# Antibody Fv design against Sphingosinithalassobacter TonB

The target was the energy transducer TonB from Sphingosinithalassobacter.

Target sequence, possibly a single domain: MLIASLLILATQDAAAAATPIDQAKWITAAQYPQGARDAGEEGTVGYVLLVDAEGKVTNCAISRPTRSWRLDTATCRILRERARFTPARDAQGRAVPGRFEGAFTWQLAR

Starting Fv, numbered sequentially along each chain: VH: EVQLVESGGGVVQPGRSLRLSCAASGFTFSKRFMHWVRQAPGRGLEWVAVIYYDDSYKHYVDSVKGRFTISRDNSKNTLYLQMNSLRAEDTAVYFCASSGEDDILTIAYWGQGTLVTVSS VL: DIQMTQSPSSLSASVGDRVTITCRASQSIYQFLNWYQQKPGKAPNLLIFAASSLQSGVPSRFSGSGSGTEFTLTISSLQPEDFAAYYCLQNDEFPLTFGQGTRLEIK

The predicted pose of the binder on its target:
């Protein structure tokens, strides 16, 4: 896995994993891409985030697509801007880069 | 190791058809998005088409819509490009390309290309 | 369609130089920018994806930066084998579009 190659370097240094802060608030219904809404596109996206020592996302990659390019790019665009973490820590307790695997379900309101 | 081997290129007259094939090995073909990218002699790269896991989701550059059809046969690990109504401006090396293992949206691996020449 | 404009179109540099190549998008493409190297007579190879992530097996002298509409590829210490054409590609929306390319010549 390409993400695993990048994250192996980061996670090999970590004693404690990067932990999401307020994950349920990262992506909201108002952020549904209009083109995807108009086309009735839905799905569960899987992603991998690289997280810096300040707890901010530095890269986002789609590991499991929704079959909608719009939903998949929107996921990474939003997560790069809004996702926040308690950073990973090394054996000495110092903040270090880490990674996080997650998923999100894009579902239209009934 | 990822291998992509294109075939089916050649010299054809304008208005004729040609079918390109791309044989894939070294990865789980059915789990990758596949692309065609072309390069006119001495020119830059142009993305042509993508196909998702099966024939249900495809996208094309406007200049080939209605003339080219991307398809795949996951049982044969093979990608295809059916090119109809060929024009001189379709002359190019055609590359088969695969998404990566970790990021499905990234074009990561490329074949060697096959040359298509459309001329009178 | 999103237009990608590379600069310069070509450049010459010496072994050991720091080289930068830029790519500008006609609208924000966020981080959805990839860099490819193409040596003469060969297929392109992926260098950088998601603007700044280094592809496995690519030397660490290559790096990418930028977001939004302006992106750079940097080679920190140019090597003889870096003679090639370089292309950016946006993958934010269809159609996927390449920059016109930059030819790097080694003095």
């Amino acid at each position: 896995m390409l993400i695993a190659s990048l994250l192996i370097l980061a996670t090999q240094d970590a004693a404690a994993a990067a932990t999401p802060i307020d994950q349920a608030k990262w992506i909201t219904a108002a952020q549904y891409p209009q083109g995807a809404r108009d086309a009735g596109e839905e799905g569960t996206v899987g992603y991998v985030l690289l997280v810096d020592a300040e707890g901010k996302v530095t890269n986002c990659a789609i590991s499991r697509p929704t079959r909608s390019w719009r939903l998949d790019t929107a996921t990474c665009r939003i997560l790069r801007e809004r996702a926040r973490f308690t950073p990973a820590r090394d054996a000495q307790g110092r903040a270090v880069p880490g990674r996080f695997e997650g998923a999100f379900t894009w579902q239209l309101a009934r | 190791e990822v291998q992509l081997v294109e075939s089916g290129g050649g010299v054809v007259q304008p208005g004729r058809s040609l079918r390109l094939s791309c044989a894939a090995s070294g990865f789980t073909f059915s789990k990758r998005f596949m692309h065609w990218v072309r390069q006119a002699p001495g020119r830059g790269l142009e993305w042509v088409a993508v196909i998702y896991y099966d024939d249900s989701y495809k996208h094309y550059v406007d200049s080939v819509k209605g003339r080219f059809t991307i398809s795949r046969d996951n049982s044969k690990n093979t990608l295809y490009l059916q090119m109809n109504s060929l024009r001189a401006e379709d002359t190019a090396v055609y590359f088969c390309a695969s998404s990566g293992e970790d990021d499905i949206l990234t074009i990561a691996y490329w074949g060697q290309g096959t040359l298509v020449t459309v001329s009178s | 369609d999103i237009q990608m404009t590379q600069s310069p179109s070509s450049l010459s540099a010496s072994v050991g130089d720091r080289v930068t190549i830029t790519c500008r998008a006609s609208q924000s493409i966020y981080q959805f920018l990839n860099w490819y190297q193409q040596k003469p007579g060969k297929a392109p190879n992926l260098l950088i994806f998601a603007a700044s992530s280094l592809q496995s097996g690519v030397p660490s002298r290559f790096s990418g930066s930028g977001s939004g509409t302006e992106f750079t590829l940097t080679i920190s210490s140019l090597q003889p084998e870096d003679f090639a054409a370089y292309y950016c590609l946006q993958n934010d929306e269809f159609p996927l579009t390449f920059g016109q390319g930059t030819r790097l010549e080694i003095k």

All structures here were computed, and every binding outcome is a prediction drawn from those modelled complexes rather than a measurement.

## The CDR3 loops at target Trp69 and Ile62

Light-chain Leu96 to Ile left the predicted hold on the target far looser than that of the starting design, which served as the first template. Leu96, in CDR-L3, had rested against target Trp69, and the variant could not be placed on the target with confidence. Isoleucine is as large and hydrophobic as leucine but branches closer to the backbone, so shape probably mattered beside the tryptophan ring.

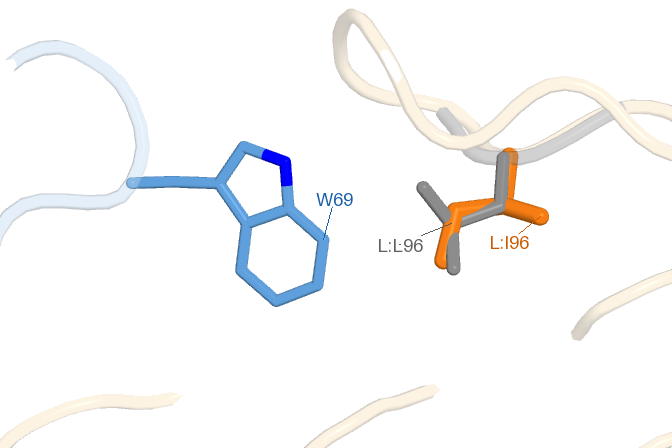
Light-chain Leu96 to Ile, overlaid on the template pose, with the old side chain in gray, the new one in orange and target Trp69 in blue. Here and below, any dashes link polar atoms that lie close in one sampled model; the discussion ignores those that don't recur across predictions.

With light-chain Asn91 to Thr, the binder was expected to bind far less avidly. Asn91, also in CDR-L3, had used its backbone to hydrogen-bond to target Trp69, and no reliable complex emerged with threonine. A side chain can influence a backbone contact, and the branched threonine may have disfavored the loop shape that presented this one.

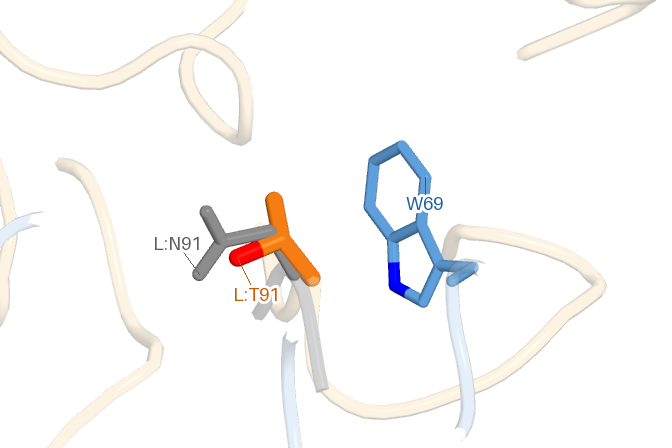
Light-chain Asn91 to Thr beside target Trp69.

For the heavy-chain Asp103 to Asn variant, the interface was predicted to bind better, and this design became the template. In CDR-H3, Asp103 had lain against target Ala61 and hydrogen-bonded to the backbone of target Ile62. Asn103 only brushed those residues, while heavy-chain Tyr57 gained a hydrogen bond to target Arg67. The local contacts did not explain the gain, although a neutral amide may be cheaper than a carboxylate to shield from water against this uncharged stretch of strand.

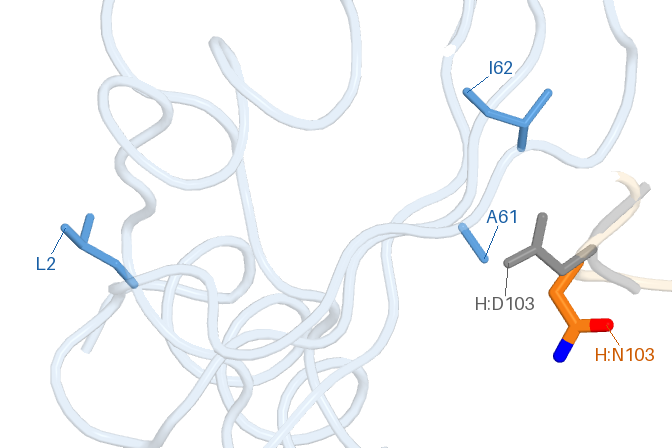
Heavy-chain Asp103 to Asn with target Ala61 and Ile62.

Light-chain Asn91 to Tyr made the Fv a worse binder in the prediction. Tyr91 kept the backbone hydrogen bond to target Trp69 and added packing against it, and heavy-chain Leu105 picked up target Thr73. However, neighboring light-chain Asp92 lost its own backbone hydrogen bond to that tryptophan. In this template, accommodating the ring may have cost the loop more than the packing returned.

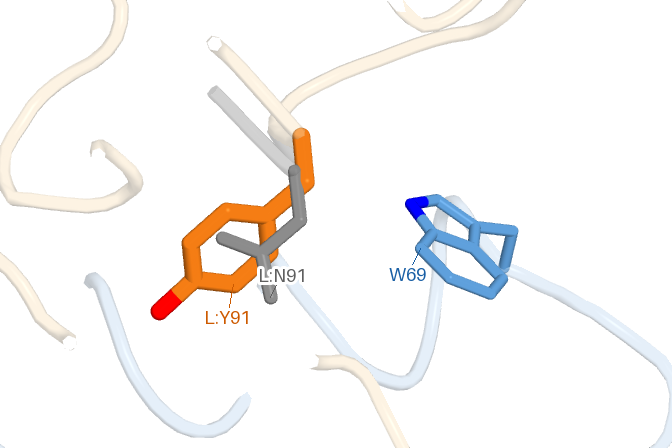
Light-chain Asn91 to Tyr next to target Trp69.

Light-chain Glu93 to Asp loosened the modelled hold relative to the template. This CDR-L3 residue had only grazed target Trp69, and the shorter aspartate stayed at the margin of target Trp69 and Arg70. Across the interface, target Arg67 exchanged its hydrogen bond with heavy-chain Tyr57 for a salt bridge with heavy-chain Asp54. These shifts offered no clear reason for the loss.

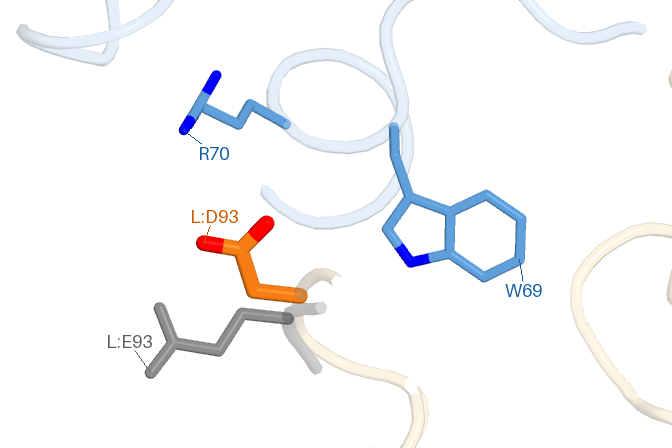
Light-chain Glu93 to Asp with target Trp69 and Arg70.

## The flanks at target Pro65, Arg67 and Asn59

With heavy-chain Tyr53 to Asp, the binder was expected to bind much as before, and the template was kept. The CDR-H2 tyrosine had leaned on target Pro65, whereas the aspartate formed a salt bridge with target Arg67. Heavy-chain Leu105 reached target Thr73, but the hydrogen bonds from heavy-chain Tyr57 and light-chain Asp92 disappeared. The new charge pair seems to have roughly offset what was given up.

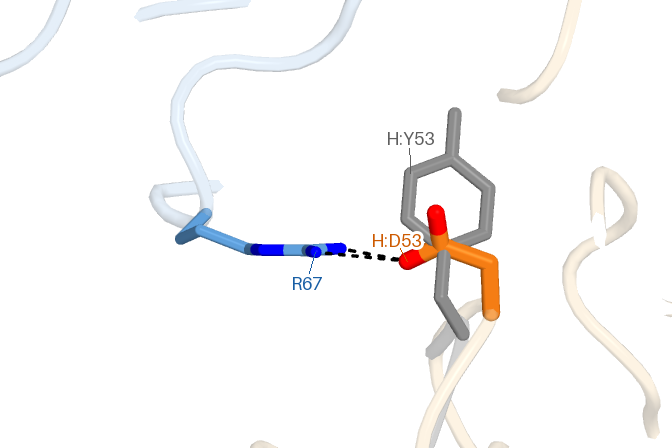
Heavy-chain Tyr53 to Asp near target Arg67, with the template overlaid on the variant pose.

For the light-chain Ala50 to Leu variant, computed binding was far worse. The CDR-L2 alanine had made only glancing contact with target Asn59 and Arg80. Leucine also skimmed target Cys60 and Ala61 without settling against any of them. Heavy-chain Tyr52 gained a hydrogen bond to the backbone of target Trp69, while heavy-chain Tyr57 and light-chain Asp92 lost their hydrogen bonds. The same losses had just been tolerated, so the added bulk may have been the problem, though the contacts did not establish this.

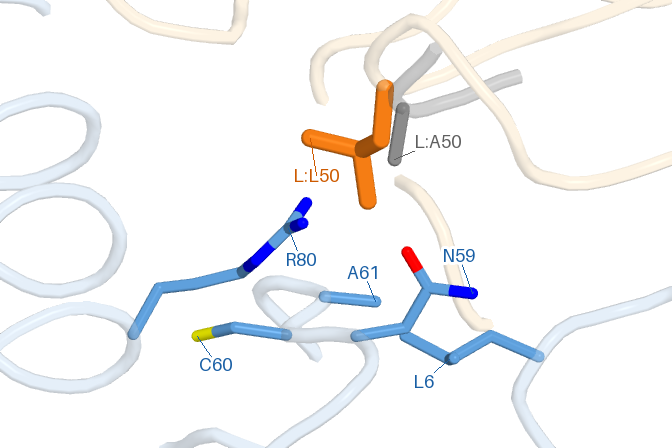
Light-chain Ala50 to Leu among target Asn59, Cys60, Ala61 and Arg80.

Heavy-chain Phe33 to Val made little difference to predicted binding and was not carried forward. The CDR-H1 ring had covered target Pro65 and Trp69, and the smaller valine had no consistent partner. Target Arg67 traded its hydrogen bond with heavy-chain Tyr57 for a salt bridge with heavy-chain Asp54 and a hydrogen bond with heavy-chain Ser56. Heavy-chain Leu105 gained target Thr73, and light-chain Gln31 and Asp92 lost their hydrogen bonds. The ring appeared dispensable, perhaps because the new contacts compensated.

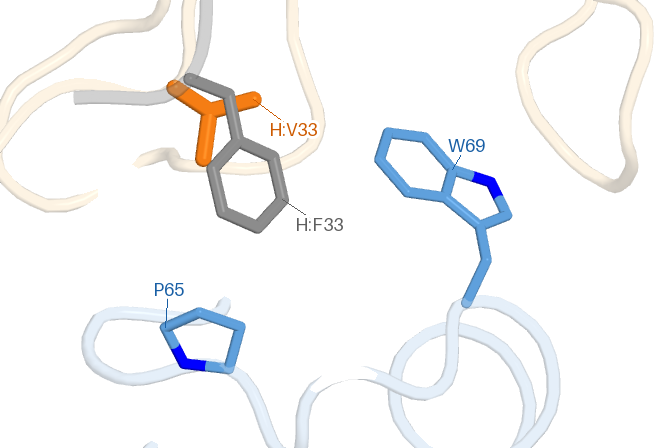
Heavy-chain Phe33 to Val with target Pro65 and Trp69.

## The target helix and neighboring strands

Together, heavy-chain Tyr57 to Phe, light-chain Phe32 to Trp and light-chain Asp92 to Asn left the predicted hold far looser. In the template, Tyr57 had packed against and hydrogen-bonded to target Arg67, Phe32 had spanned target Thr73, Cys76 and Arg77, and the Asp92 backbone had bonded to target Trp69. The variant had no trustworthy placement. It removed a hydroxyl, enlarged a ring and neutralized a charge at once, so no single mutation could be blamed.

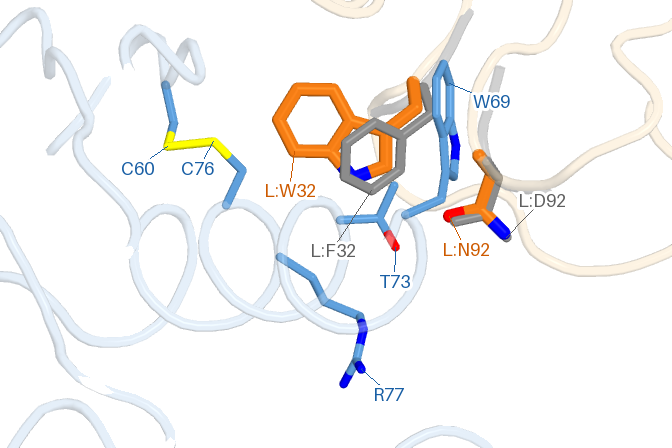
Light-chain Phe32 to Trp and Asp92 to Asn, overlaid on the template pose, with target Trp69, Thr73, Cys76 and Arg77.

With heavy-chain Asp102 to Glu, heavy-chain Thr106 to Ile and light-chain Asp92 to Glu, the binder was expected to bind more avidly, and all three entered the template. Asp102 had formed a salt bridge with target Arg99, whereas Glu102 only skirted that arginine and target Ala61, Ile62 and Ser63. Heavy-chain position 106 had no lasting target contact before or after. Light-chain Glu92 gave up the backbone hydrogen bond and lay loosely beside target Trp69 and Thr73, while heavy-chain Leu105 gained packing on that threonine. Both acids had grown longer with their charge intact, but the contacts neither explained the improvement nor singled out a mutation.

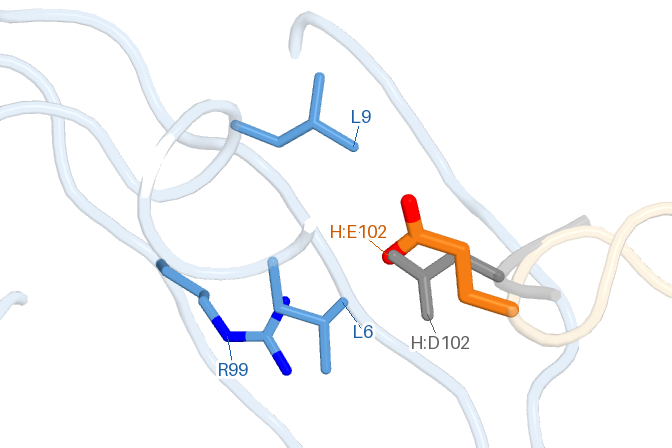
Heavy-chain Asp102 to Glu with target Leu6, Leu9 and Arg99, the template overlaid on the variant pose.

For the heavy-chain Leu105 to Phe variant, the interface was predicted to bind far worse. This CDR-H3 leucine had nestled between strand and helix, against target Ile62, Trp69, Asp72 and Thr73. With phenylalanine, the binder found no dependable position. The larger, rigid ring probably did not fit a recess suited to leucine.

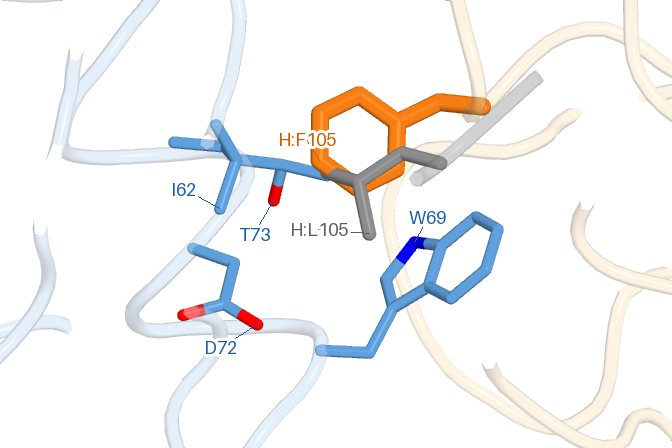
Heavy-chain Leu105 to Phe among target Ile62, Trp69, Asp72 and Thr73.

The light-chain mutations Gln31 to Phe, Phe49 to Arg and Leu96 to Phe jointly made the Fv a far worse predicted binder. Gln31 had hydrogen-bonded to the backbone of target Cys76 and lain along target Arg80. Framework Phe49 had just reached target Asn59, and Leu96 had packed against target Trp69. The new complex was too uncertain to interpret. A missing amide, an added positive charge or crowding at the tryptophan could each have contributed.

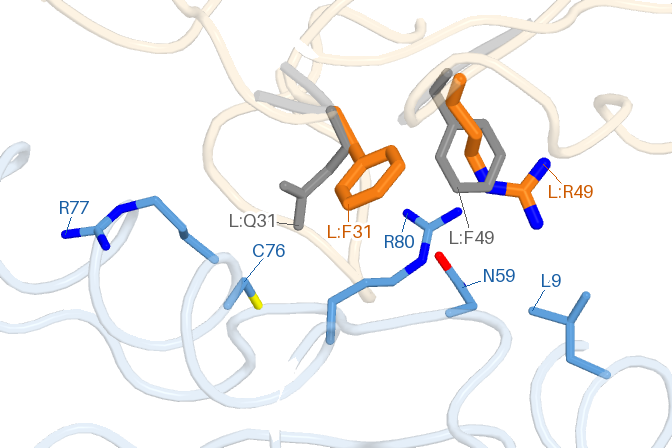
Light-chain Gln31 to Phe and Phe49 to Arg, overlaid on the template pose, with target Asn59, Cys76, Arg77 and Arg80.

Light-chain Phe32 to Leu greatly loosened the modelled hold. The CDR-L1 ring had stretched across target Thr73, Cys76 and Arg77, but leucine retained only the threonine. Adjacent light-chain Gln31 also lost its hydrogen bond to target Cys76. A broad aromatic face apparently covered this helix better, and may have steadied its neighbor as well.

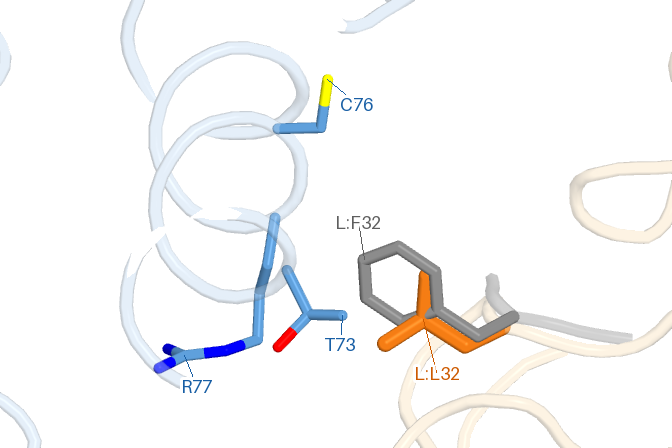
Light-chain Phe32 to Leu with target Thr73, Cys76 and Arg77.

With light-chain Gln31 to Leu, the binder was expected to bind less avidly. Leucine preserved the packing against target Arg80, but its side chain could not hydrogen-bond to the backbone of target Cys76. No other contacts changed, which suggested that the glutamine amide contributed beyond filling space.

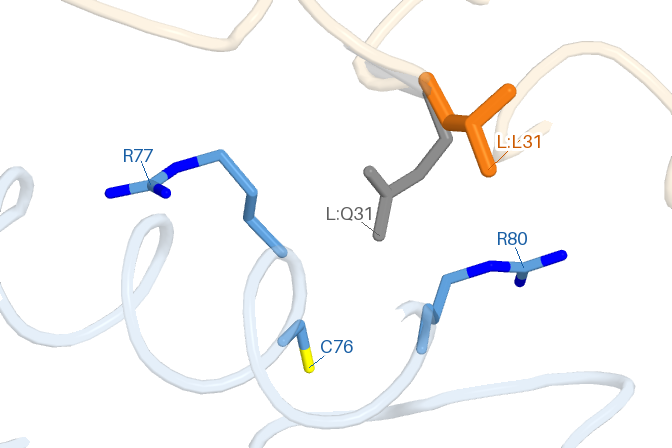
Light-chain Gln31 to Leu with target Cys76, Arg77 and Arg80.

## Contacts around target Trp69, Ala61, Arg77 and Arg99

For light-chain Asn91 to Tyr on the current template, the interface was predicted to bind better, and the mutation was carried forward. As in the earlier, unfavorable attempt, tyrosine kept the backbone hydrogen bond to target Trp69 and added ring packing. This time nothing was lost elsewhere, since light-chain Glu92 already lacked the bond that Asp92 had surrendered. That may explain the reversal, but the two templates also differed at heavy-chain positions 102 and 106.

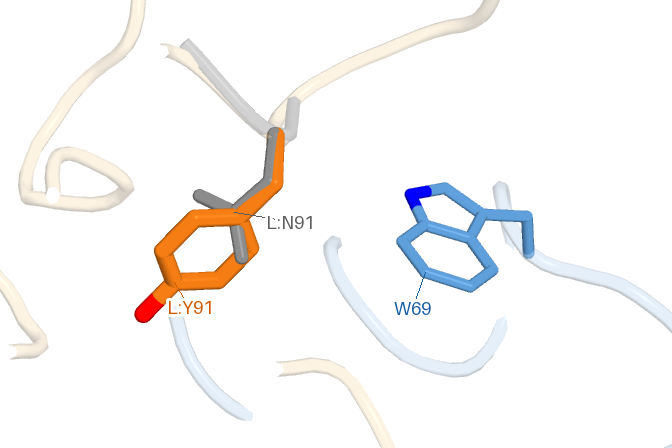
Light-chain Asn91 to Tyr alongside target Trp69.

Heavy-chain Asn103 to Tyr made no real difference to computed binding, so the template kept asparagine. Asn103 by now rested against target Ala61. Tyrosine retained that contact and added both packing and a hydrogen bond with target Asn59, to no evident benefit. Taken with the earlier aspartate result, this suggested that neutrality mattered more here than size.

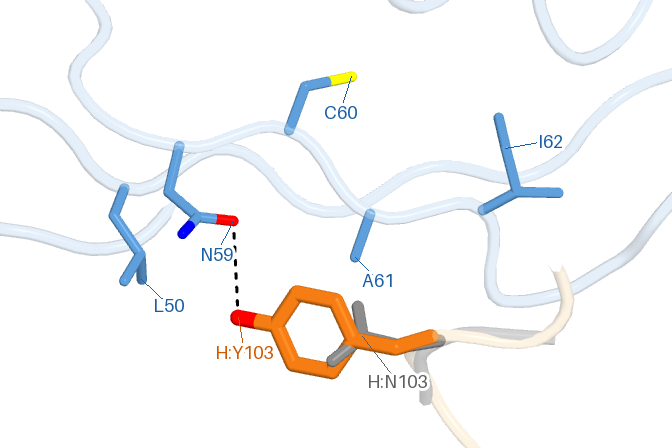
Heavy-chain Asn103 to Tyr with target Asn59, Cys60, Ala61 and Ile62.

Light-chain Tyr30 to Gln left the predicted hold far looser. The CDR-L1 tyrosine had lain against target Arg77. Glutamine still packed there and even added a hydrogen bond, but light-chain Gln31 lost its bond to the backbone of target Cys76. Aromatic rings pair well with arginine, and a flexible amide probably replaced neither that surface nor its support for the loop.

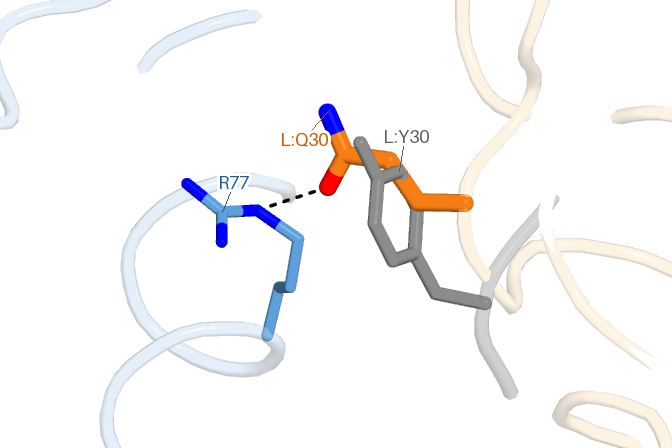
Light-chain Tyr30 to Gln beside target Arg77.

With heavy-chain Tyr52 to Ser, heavy-chain Glu102 to Lys and light-chain Phe94 to Trp, the binder was expected to bind far less avidly. In this template, Tyr52 had packed against target Arg67 and Trp69, Glu102 had formed a salt bridge with target Arg99, and Phe94 had bordered target Trp69. No convincing complex was obtained. Placing lysine near an arginine and resizing the side chains around the tryptophan were all plausible costs, but they could not be separated.

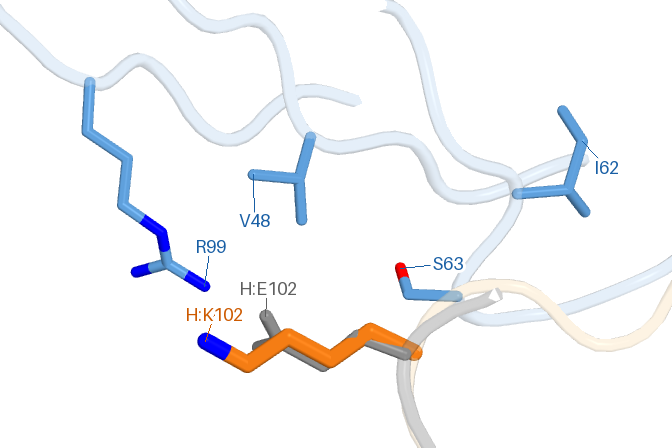
Heavy-chain Glu102 to Lys, overlaid on the template pose, with target Val48, Ile62, Ser63 and Arg99.

## The whole interface

The best design carried heavy-chain Asp102 to Glu, Asp103 to Asn and Thr106 to Ile, with light-chain Asn91 to Tyr and Asp92 to Glu. It was predicted to bind far better than the starting Fv, and its interface was modelled with confidence.

Final Fv: VH: EVQLVESGGGVVQPGRSLRLSCAASGFTFSKRFMHWVRQAPGRGLEWVAVIYYDDSYKHYVDSVKGRFTISRDNSKNTLYLQMNSLRAEDTAVYFCASSGEENILIIAYWGQGTLVTVSS VL: DIQMTQSPSSLSASVGDRVTITCRASQSIYQFLNWYQQKPGKAPNLLIFAASSLQSGVPSRFSGSGSGTEFTLTISSLQPEDFAAYYCLQYEEFPLTFGQGTRLEIK

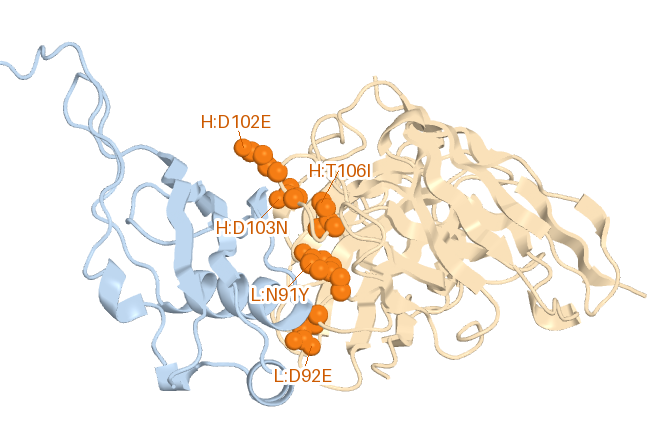
The whole final complex, with the target in pale blue, the binder in pale orange and the side chains that differ from the start as orange spheres.

The predictions favored a close-fitting hydrophobic enclosure for target Trp69, built from heavy-chain Phe33, Tyr52 and Leu105 and light-chain Tyr91, Phe94 and Leu96. The two leucines were strongly preferred over the replacements tried, while light-chain Tyr91 helped only in the later template. Along the target helix, the preference was for aromatic light-chain Tyr30 and Phe32, with the amide of Gln31 between them reaching the backbone of target Cys76.

On the strand side, the favored design had a neutral residue at heavy-chain 103 and an acid at heavy-chain 102 facing target Arg99. It also kept the backbone pairing of heavy-chain Ile104 with target Ile62 and the hydrogen bond from light-chain Ser53 to target Asn59, though neither position was varied. Near target Pro65 and Arg67, where heavy-chain Tyr57 also bound in the model, heavy-chain positions 33 and 53 each tolerated a smaller residue.

The predictions argued against extra bulk at heavy-chain 105 or light-chain 50, branching near the backbone at light-chain 91 or 96, shortening light-chain Glu93, and removing the rings or the amide at light-chain 30 to 32. An added hydrogen bond or salt bridge was not in itself enough to improve predicted binding.